# A nanobody against a bacterial lipocalin-like protein

The starting design is a 115-residue nanobody (VHH) modelled against a bacterial lipocalin-like domain-containing protein. All structures and effects described here come from structure prediction and may not match real binding. Residues are numbered sequentially along each chain, without an antibody numbering scheme.

Target sequence: MTNPLDGKYRITSTTSYQGPIEKRSDGETEIRDGKTSRIDDAKCKWTSTFEILNDNEVKMTSVADPTNSAIDFLLTAPDGTPTREVTTYVANLKLSRKGDDKIQMSGQIHYGSDVVFLTMRKIGP

Starting nanobody: QVQLVESGGALVQPGGSLRLSCAASGFTSPPLFTRWYRQAPGKEREWVAGMLRFMGLISYEDSVKGRFTISRDDARNTVYLQMNSLKPEDTAVYYCNVGSGGDYWGQGTQVTVSS

This is the structural model for those sequences.
């Protein structure tokens, strides 16, 4: 049994509010069994899960684990504070889809009063 | 107050290499993203490469993929753009763009690729 959201995705992101925002591409990722996993260039481990709530919403839960990151690496927690702790981000994404090949999810990640707007668009199986 | 200073732009021959730097200071929280843009004379500013802390993402515009590499040095609060195999069409003013509580831009650094 495969997850309906499985596939390759292009991610674009913008910050709220204070300047021009490029909406090209901030990266690509792959959802398998409703999950993504990545170790970034700072050696922070990112794992995300995607749960379809209804026809129009997906709950994304992302966990950043900076255990192996350099001592000066800091995450921005959901309350906006710098942290070296394992940190969890939760977002409800708006789901828009036409069949299995035209899937888009968009939503917001909050960092205190700051926001990153995220769009994930399926680009392949 | 936040300051971004690009450096490293120069005149180089086709096939050459340059490393651009974007030094950041005055941030109260870690950057959420860092991006490089460029603007050639008479053209619109275009995105070149980006680094998003969320999910640890790095990406490149198609025409520079495999030639340009974005990287960072968190100890120096600096982001780099390593540019290899430079072509005349890479000639532009290069800008860094940083998001952290706001959307900030540097002054730009000129890269000229000409024989």
């Amino acid at each position: 049994m495969t997850n309906p959201l499985d596939g390759k995705y292009r991610i674009t992101s913008t910050t709220s509010y204070q300047g021009p925002i490029e909406k090209r591409s901030d990266g690509e990722t792959e959802i398998r069994d409703g999950k993504t996993s990545r170790i970034d260039d700072a050696k922070c481990k990112w794992t995300s899960t995607f749960e379809i709530l209804n026809d129009n919403e997906v709950k994304m839960t992302s966990v950043a684990d900076p255990t192996n990151s350099a001592i000066d690496f800091l995450l921005t927690a959901p309350d906006g504070t710098p942290t070296r702790e394992v940190t969890t981000y939760v977002a409800n994404l708006k789901l828009s889809r036409k069949g299995d090949d035209k899937i888009q999810m968009s939503g917001q990640i909050h960092y205190g009063s700051d926001v990153v707007f995220l769009t994930m668009r399926k680009i392949g199986p | 107050q936040v300051q971004l200073v690009e450096s490293g732009g120069a005149l180089v021959q086709p096939g050459g290499s340059l490393r651009l730097s974007c030094a950041a200071s005055g941030f109260t929280s870690p950057p959420l993203f860092t991006r490089w843009y460029r603007q050639a004379p008479g053209k619109e500013r275009e995105w070149v490469a980006g680094m998003l802390r969320f999910m640890g993402l790095i990406s490149y515009e198609d025409s520079v993929k495999g030639r340009f590499t974005i990287s960072r040095d968190d100890a120096r609060n600096t982001v780099y753009l390593q540019m290899n195999s430079l072509k005349p069409e890479d000639t532009a003013v290069y800008y860094c763009n940083v998001g952290s509580g706001g959307d900030y831009w540097g002054q730009g650094t000129q890269v000229t690729v000409s024989s």

The nanobody's CDR2 loop reaches into the target's strands. Its Phe54 sits among the target's Trp46, Met60, Ser62, Tyr89 and Ile109, while its Met55 and Leu57 touch the target's Ile11. In CDR1, Leu32 rests against the target's Thr76, Tyr111 and Val116, and Arg35 forms a salt bridge with the target's Asp26. CDR3 adds a backbone hydrogen bond from Gly101 to the target's Asp114.

Each design below changes the running best, initially this nanobody, and is compared with it.

## The polar rim and the CDR2 turn

The first design combines Arg35 to Lys, Arg53 to Lys and Ser59 to Ile, and the predicted effect is negative. The model cannot place it reliably. In the running best, Arg35 bonds to the target's Ser13 and Asp26, Arg53 touches the target's Phe73, and Ser59 hydrogen-bonds to the target's backbone from Ser25 to Gly27. Lysine keeps the charge but offers fewer hydrogen bonds, and isoleucine has no hydroxyl. Any of the three changes could be responsible.

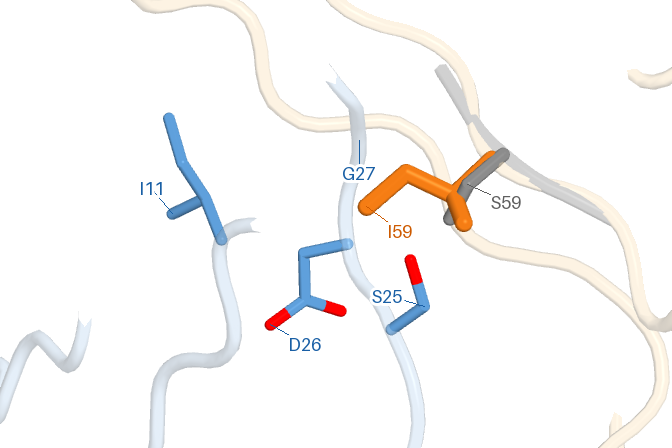
Ser59 to Ile, laid onto the earlier pose near the target's Ser25, Asp26 and Gly27, with the old side chain gray, the new one orange and target residues blue. In every panel, a dashed line is a polar contact in that particular model; the description keeps to bonds found in a majority of the models.

Gly101 to Arg, in CDR3, is predicted to be neutral. The backbone hydrogen bond to the target's Asp114 gives way to bonds with its Thr15 and Ser113, and the framework picks up contacts elsewhere. This looks like an even trade, and the change is not kept.

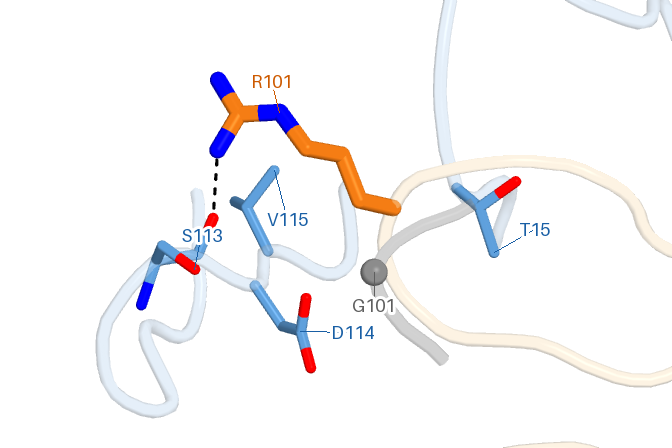
Gly101 to Arg near the target's Thr15, Ser113 and Asp114, with the old nanobody laid onto the new pose.

Met55 to Pro, in CDR2, is predicted to be strongly deleterious. No dependable pose emerges. The methionine touches the target's Ile11 and makes a backbone hydrogen bond to its Arg38. Proline is shorter, restricts the backbone and lacks an amide hydrogen, so it may both leave space empty and distort the turn.

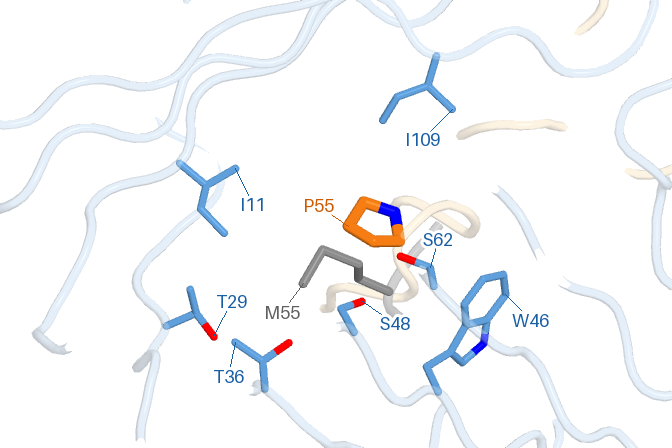
Met55 to Pro, with the target's Ile11, Trp46, Ser48 and Ser62.

For the neighbouring change, Gly56 to Asn, the predicted effect is negative. The glycine only grazes the target's Arg38, Asp40 and Trp46, yet replacing it leaves the pose uncertain. Those light contacts do not explain the result.

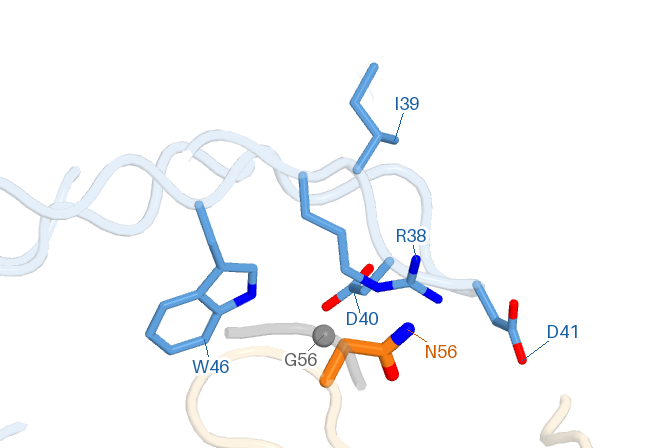
Gly56 to Asn beside the target's Arg38, Asp40, Asp41 and Trp46.

Ser59 to Ala makes no appreciable predicted difference. Alanine still touches the target's Asp26 but loses the hydrogen bonds to the backbone of Ser25, Asp26 and Gly27. These bonds therefore seem dispensable, perhaps because water can replace them. The starting design remains the running best.

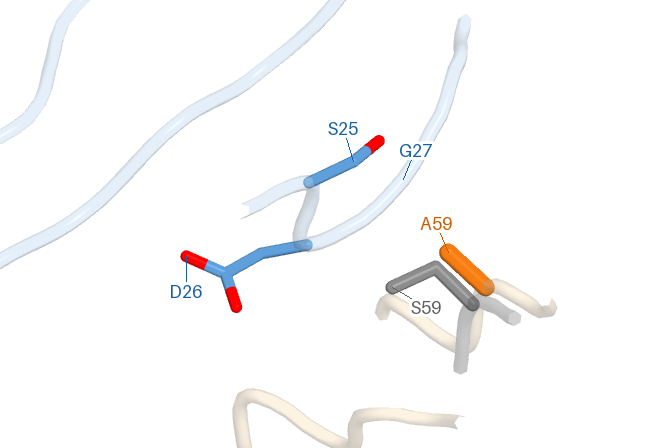
Ser59 to Ala next to the target's Ser25, Asp26 and Gly27.

## The pocket and the strand around the target's Thr15

Met55 to Trp is predicted to be strongly beneficial. Tryptophan keeps the contacts with the target's Ile11 and Arg38 and also reaches its Trp46, Phe50, Met60, Leu118 and Met120, with a hydrogen bond to Ser48. The nanobody's Phe54 gains a contact with the target's Leu118 too. The likely explanation is that the large indole fills a hydrophobic pocket that methionine leaves partly empty, while its NH suits a polar spot in the wall. This design becomes the running best.

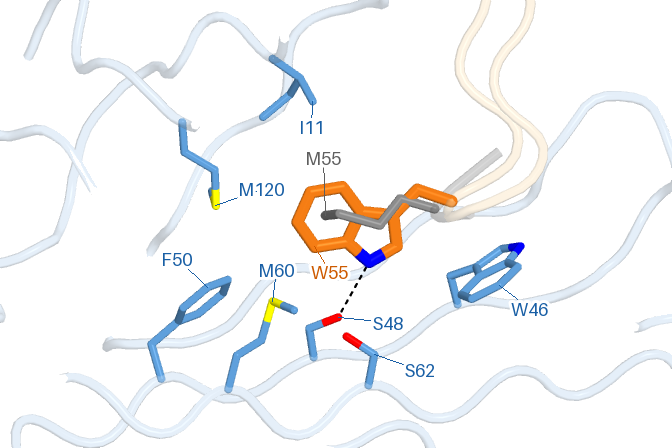
Met55 to Trp among the target's Ile11, Trp46, Ser48, Phe50, Met60 and Met120.

With Phe33 to Arg, in CDR1, the predicted effect is neutral. Phenylalanine lies against the target's Thr14 and Thr15, whereas arginine only brushes them. The ring apparently contributes little on this polar surface, and the running best is unchanged.

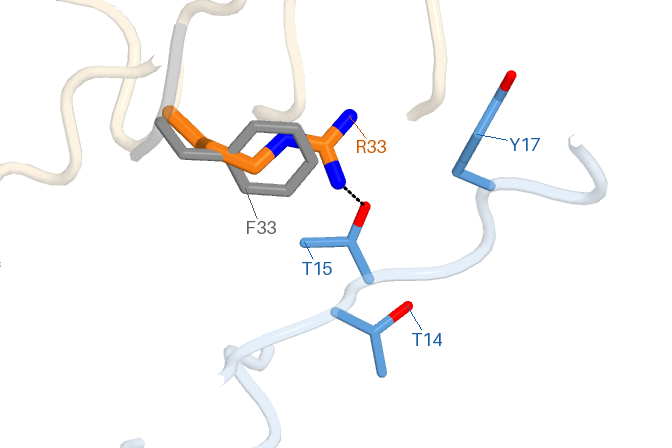
Phe33 to Arg near the target's Thr14, Thr15 and Tyr17.

Phe54 to His is predicted to be deleterious. Histidine still touches the target's Trp46, Tyr89 and Ile109 and forms hydrogen bonds with Ser62 and Tyr111. However, it loses the target's Met60 and Leu118, and the nanobody's Trp55 loses the target's Phe50. New hydrogen bonds do not seem to repay the cost of putting a smaller, more polar ring in this pocket.

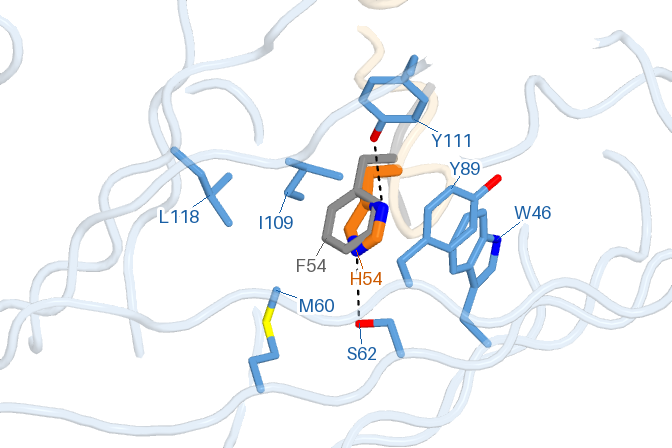
Phe54 to His among the target's Trp46, Met60, Ser62, Tyr89, Tyr111 and Leu118.

Together, Phe33 to Arg, Gly99 to Gln and Asp103 to Asn have a positive predicted effect. Arg33 now hydrogen-bonds to the target's Ser13, including its backbone, and touches Thr15. In CDR3, two positions that had scarcely any contact become engaged: Gln99 bonds to the target's Thr15, and Asn103 to the backbone of its Gln18. The nanobody's Arg35 also no longer lies close to the target's like-charged Arg24.

Side chains able to hydrogen-bond plausibly suit this stretch of serine, threonine and accessible backbone. Since Arg33 alone is neutral, the gain seems to need at least one CDR3 change, but no single residue can be credited. All three are carried into the new running best.

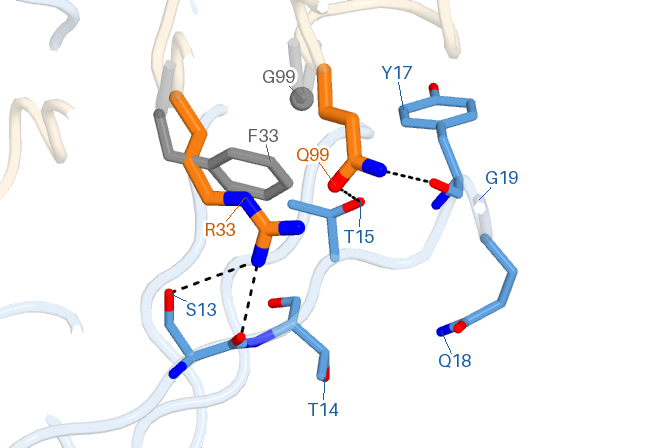
Phe33 to Arg and Gly99 to Gln along the target's Ser13, Thr15, Tyr17 and Gln18.

## CDR2 together with the surrounding loops

Combining Leu52 to Phe, Trp55 to Phe and Asn103 to Asp is predicted to be deleterious. Phe52 keeps leucine's contacts with the target's Ser13 and Asp26 and adds Val116. Of tryptophan's many target partners, Phe55 retains only Met60 and Leu118, with none of the hydrogen bonds. Asp103 touches the target's Tyr17 instead of bonding to Gln18, and CDR1 loses its hold on the target's Thr76 and Gly80. The emptier pocket is a plausible cause, though the changes are not tested separately.

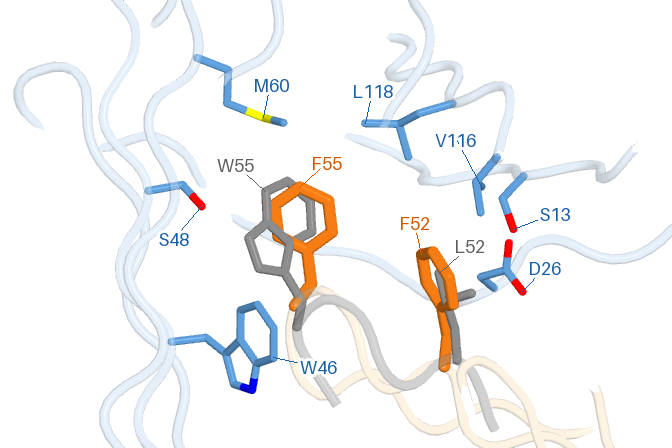
Trp55 to Phe and Leu52 to Phe, with the target's Ser13, Asp26, Trp46, Met60, Val116 and Leu118.

The predicted effect of Leu32 to Asn, Leu52 to Lys and Phe54 to Tyr is strongly negative. The model finds no convincing placement. Leu32 normally lies against the target's Thr76, Tyr111, Asp114 and Val116, Leu52 against its Ser13 and Asp26, and Phe54 in the pocket. Each change adds polarity where a nonpolar side chain makes contact, which may be costly, but their shares are unknown.

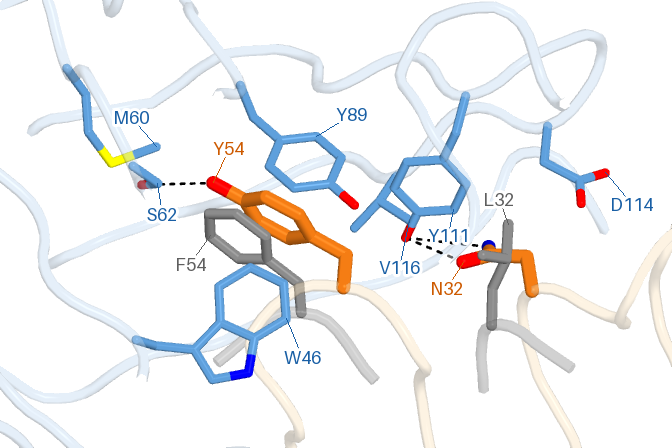
Phe54 to Tyr and Leu32 to Asn near the target's Trp46, Met60, Tyr89, Tyr111 and Val116.

A design with Ser29 to Tyr, Ile58 to Asn and Ser59 to Arg is predicted to be strongly deleterious. In CDR1, Tyr29 gives up serine's bond to the target's Gly80 while reaching its Tyr111, Ser113 and Asp114. Asn58 keeps little of isoleucine's contact with the target's Asp41, and Arg59 lies along the target's Ser25 to Gly27 without serine's hydrogen bond.

The nanobody's Pro30 and Leu32 also lose the target's Thr76, and the salt bridge to the target's Asp26 passes from Arg35 to Arg33. The bulkier side chains may be displacing the loops, so new contacts come at the expense of existing ones.

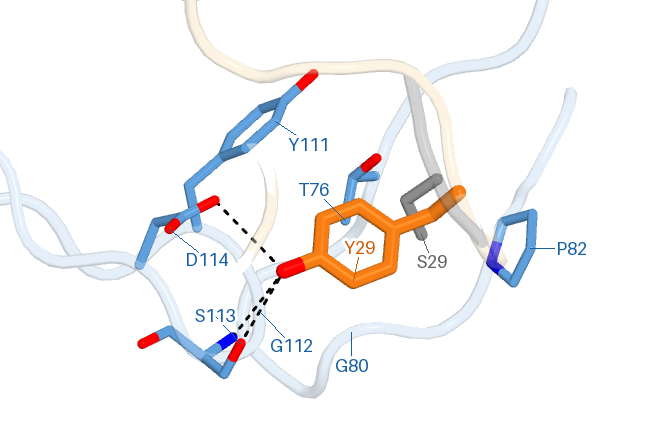
Ser29 to Tyr near the target's Thr76, Gly80, Tyr111, Ser113 and Asp114.

Pro30 to Ser, Trp55 to Lys and Asn103 to His together have a large negative predicted effect. The pose is too uncertain to read new contacts from. The changes remove a proline that touches the target's Leu74 and Pro82, the tryptophan that fills the pocket, and the asparagine that bonds to the target's Gln18. Lysine among the pocket's nonpolar residues is the most obvious suspect, although it is not isolated here.

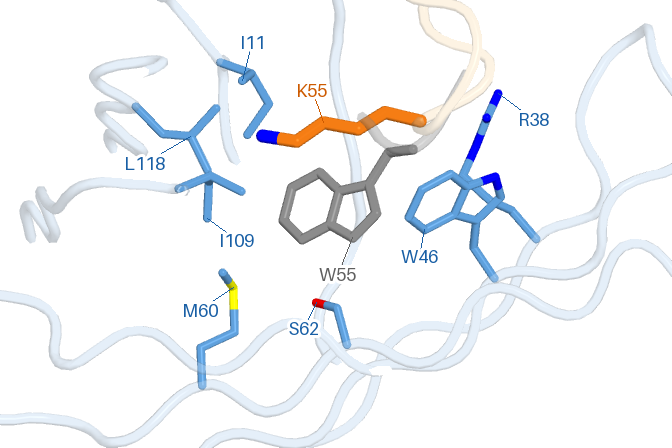
Trp55 to Lys, laid onto the earlier pose among the target's Ile11, Trp46, Met60, Ile109 and Leu118.

For Ser29 to Gly, Leu32 to Phe and Gly102 to Arg, the predicted effect is strongly negative. Gly29 loses serine's contacts with the target's Thr76 and Gly80. Phe32 keeps the target's Tyr111, Asp114 and Val116 but also misses Thr76. Arg102, like the glycine, hardly reaches the target's Tyr17, and the nanobody's Gln99 loses its bond to the target's Thr15. A loosened CDR1 may contribute, but these modest losses only partly explain so large a drop.

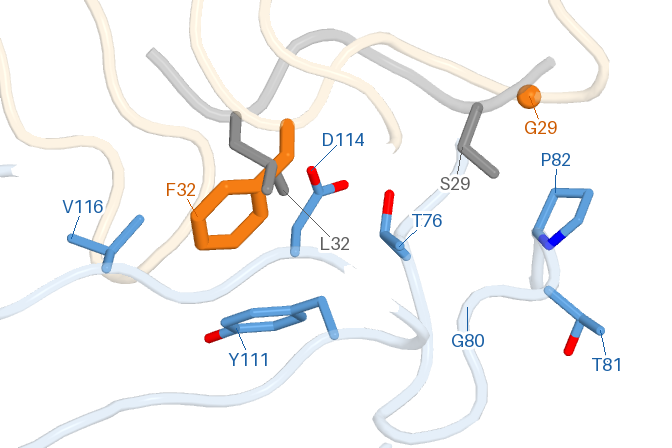
Leu32 to Phe and Ser29 to Gly near the target's Thr76, Gly80, Pro82, Tyr111 and Val116.

## The CDR2 tip and the pocket's edge

Phe54 to Asp is predicted to be strongly deleterious. The model no longer settles on a pose. Aspartate replaces a ring surrounded by the target's Trp46, Met60, Tyr89, Ile109 and Leu118 with a short, charged group that is costly to bury. Along with the histidine result, this suggests that the site needs hydrophobic bulk.

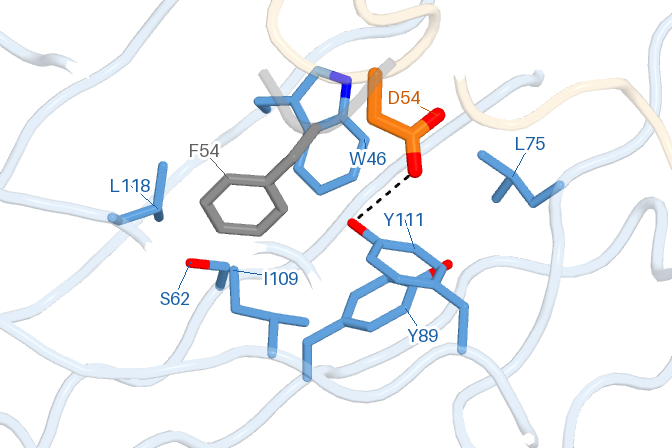
Phe54 to Asp among the target's Trp46, Ser62, Tyr89, Ile109 and Leu118.

Gly56 to Arg is predicted to be neutral. In place of glycine's backbone bond to the target's Arg38, arginine lies along the target's Asp40 to Ala42 and forms a salt bridge with Asp41. The charge suits this acidic edge, but CDR1 loses contacts with the target's Leu74, Thr76 and Gly80, which may cancel the benefit. Since arginine is tolerated here, size alone is unlikely to explain the asparagine result, though that design still has Met55. The change is not kept.

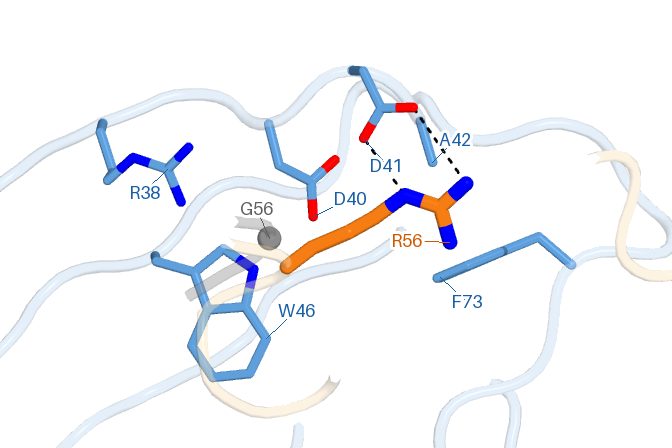
Gly56 to Arg beside the target's Arg38, Asp40, Asp41 and Ala42.

## The resulting interface

The best design overall carries Phe33 to Arg, Met55 to Trp, Gly99 to Gln and Asp103 to Asn. Their combined predicted effect relative to the start is strongly positive, and the interface is modelled with confidence.

Final nanobody: QVQLVESGGALVQPGGSLRLSCAASGFTSPPLRTRWYRQAPGKEREWVAGMLRFWGLISYEDSVKGRFTISRDDARNTVYLQMNSLKPEDTAVYYCNVQSGGNYWGQGTQVTVSS

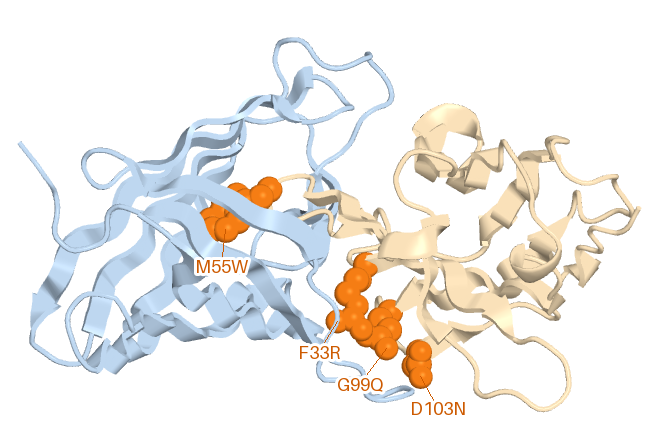
The whole final complex, with the target pale blue, the nanobody pale orange and the side chains that differ from the start as orange spheres.

## What this target wants from a binder

Above all, the predictions favor two aromatic residues at the tip of CDR2. Phe54 sits against the target's Trp46, Met60, Tyr89 and Ile109. Trp55 reaches the target's Phe50, Leu118 and Met120 while hydrogen-bonding to its Ser48 and Ser62. Histidine or aspartate at 54 and proline at 55 are best avoided, and designs with phenylalanine or lysine at 55 also fare worse, though alongside other changes.

Along the target's Ser13 to Gln18, the predictions favor the hydrogen-bonding set of Arg33, Gln99 and Asn103. On evidence from combined changes only, they also favor keeping the nanobody's Ser29, Pro30 and Leu32 around the target's Thr76, and its Arg35 paired with the target's Asp26.

Alanine at nanobody position 59 and arginine at 56 or 101 are tolerated without predicted gain, while asparagine at 56 is disfavored. Across these designs, an added hydrogen bond or salt bridge is no guarantee of improvement, and the largest predicted gain comes from filling the hydrophobic pocket.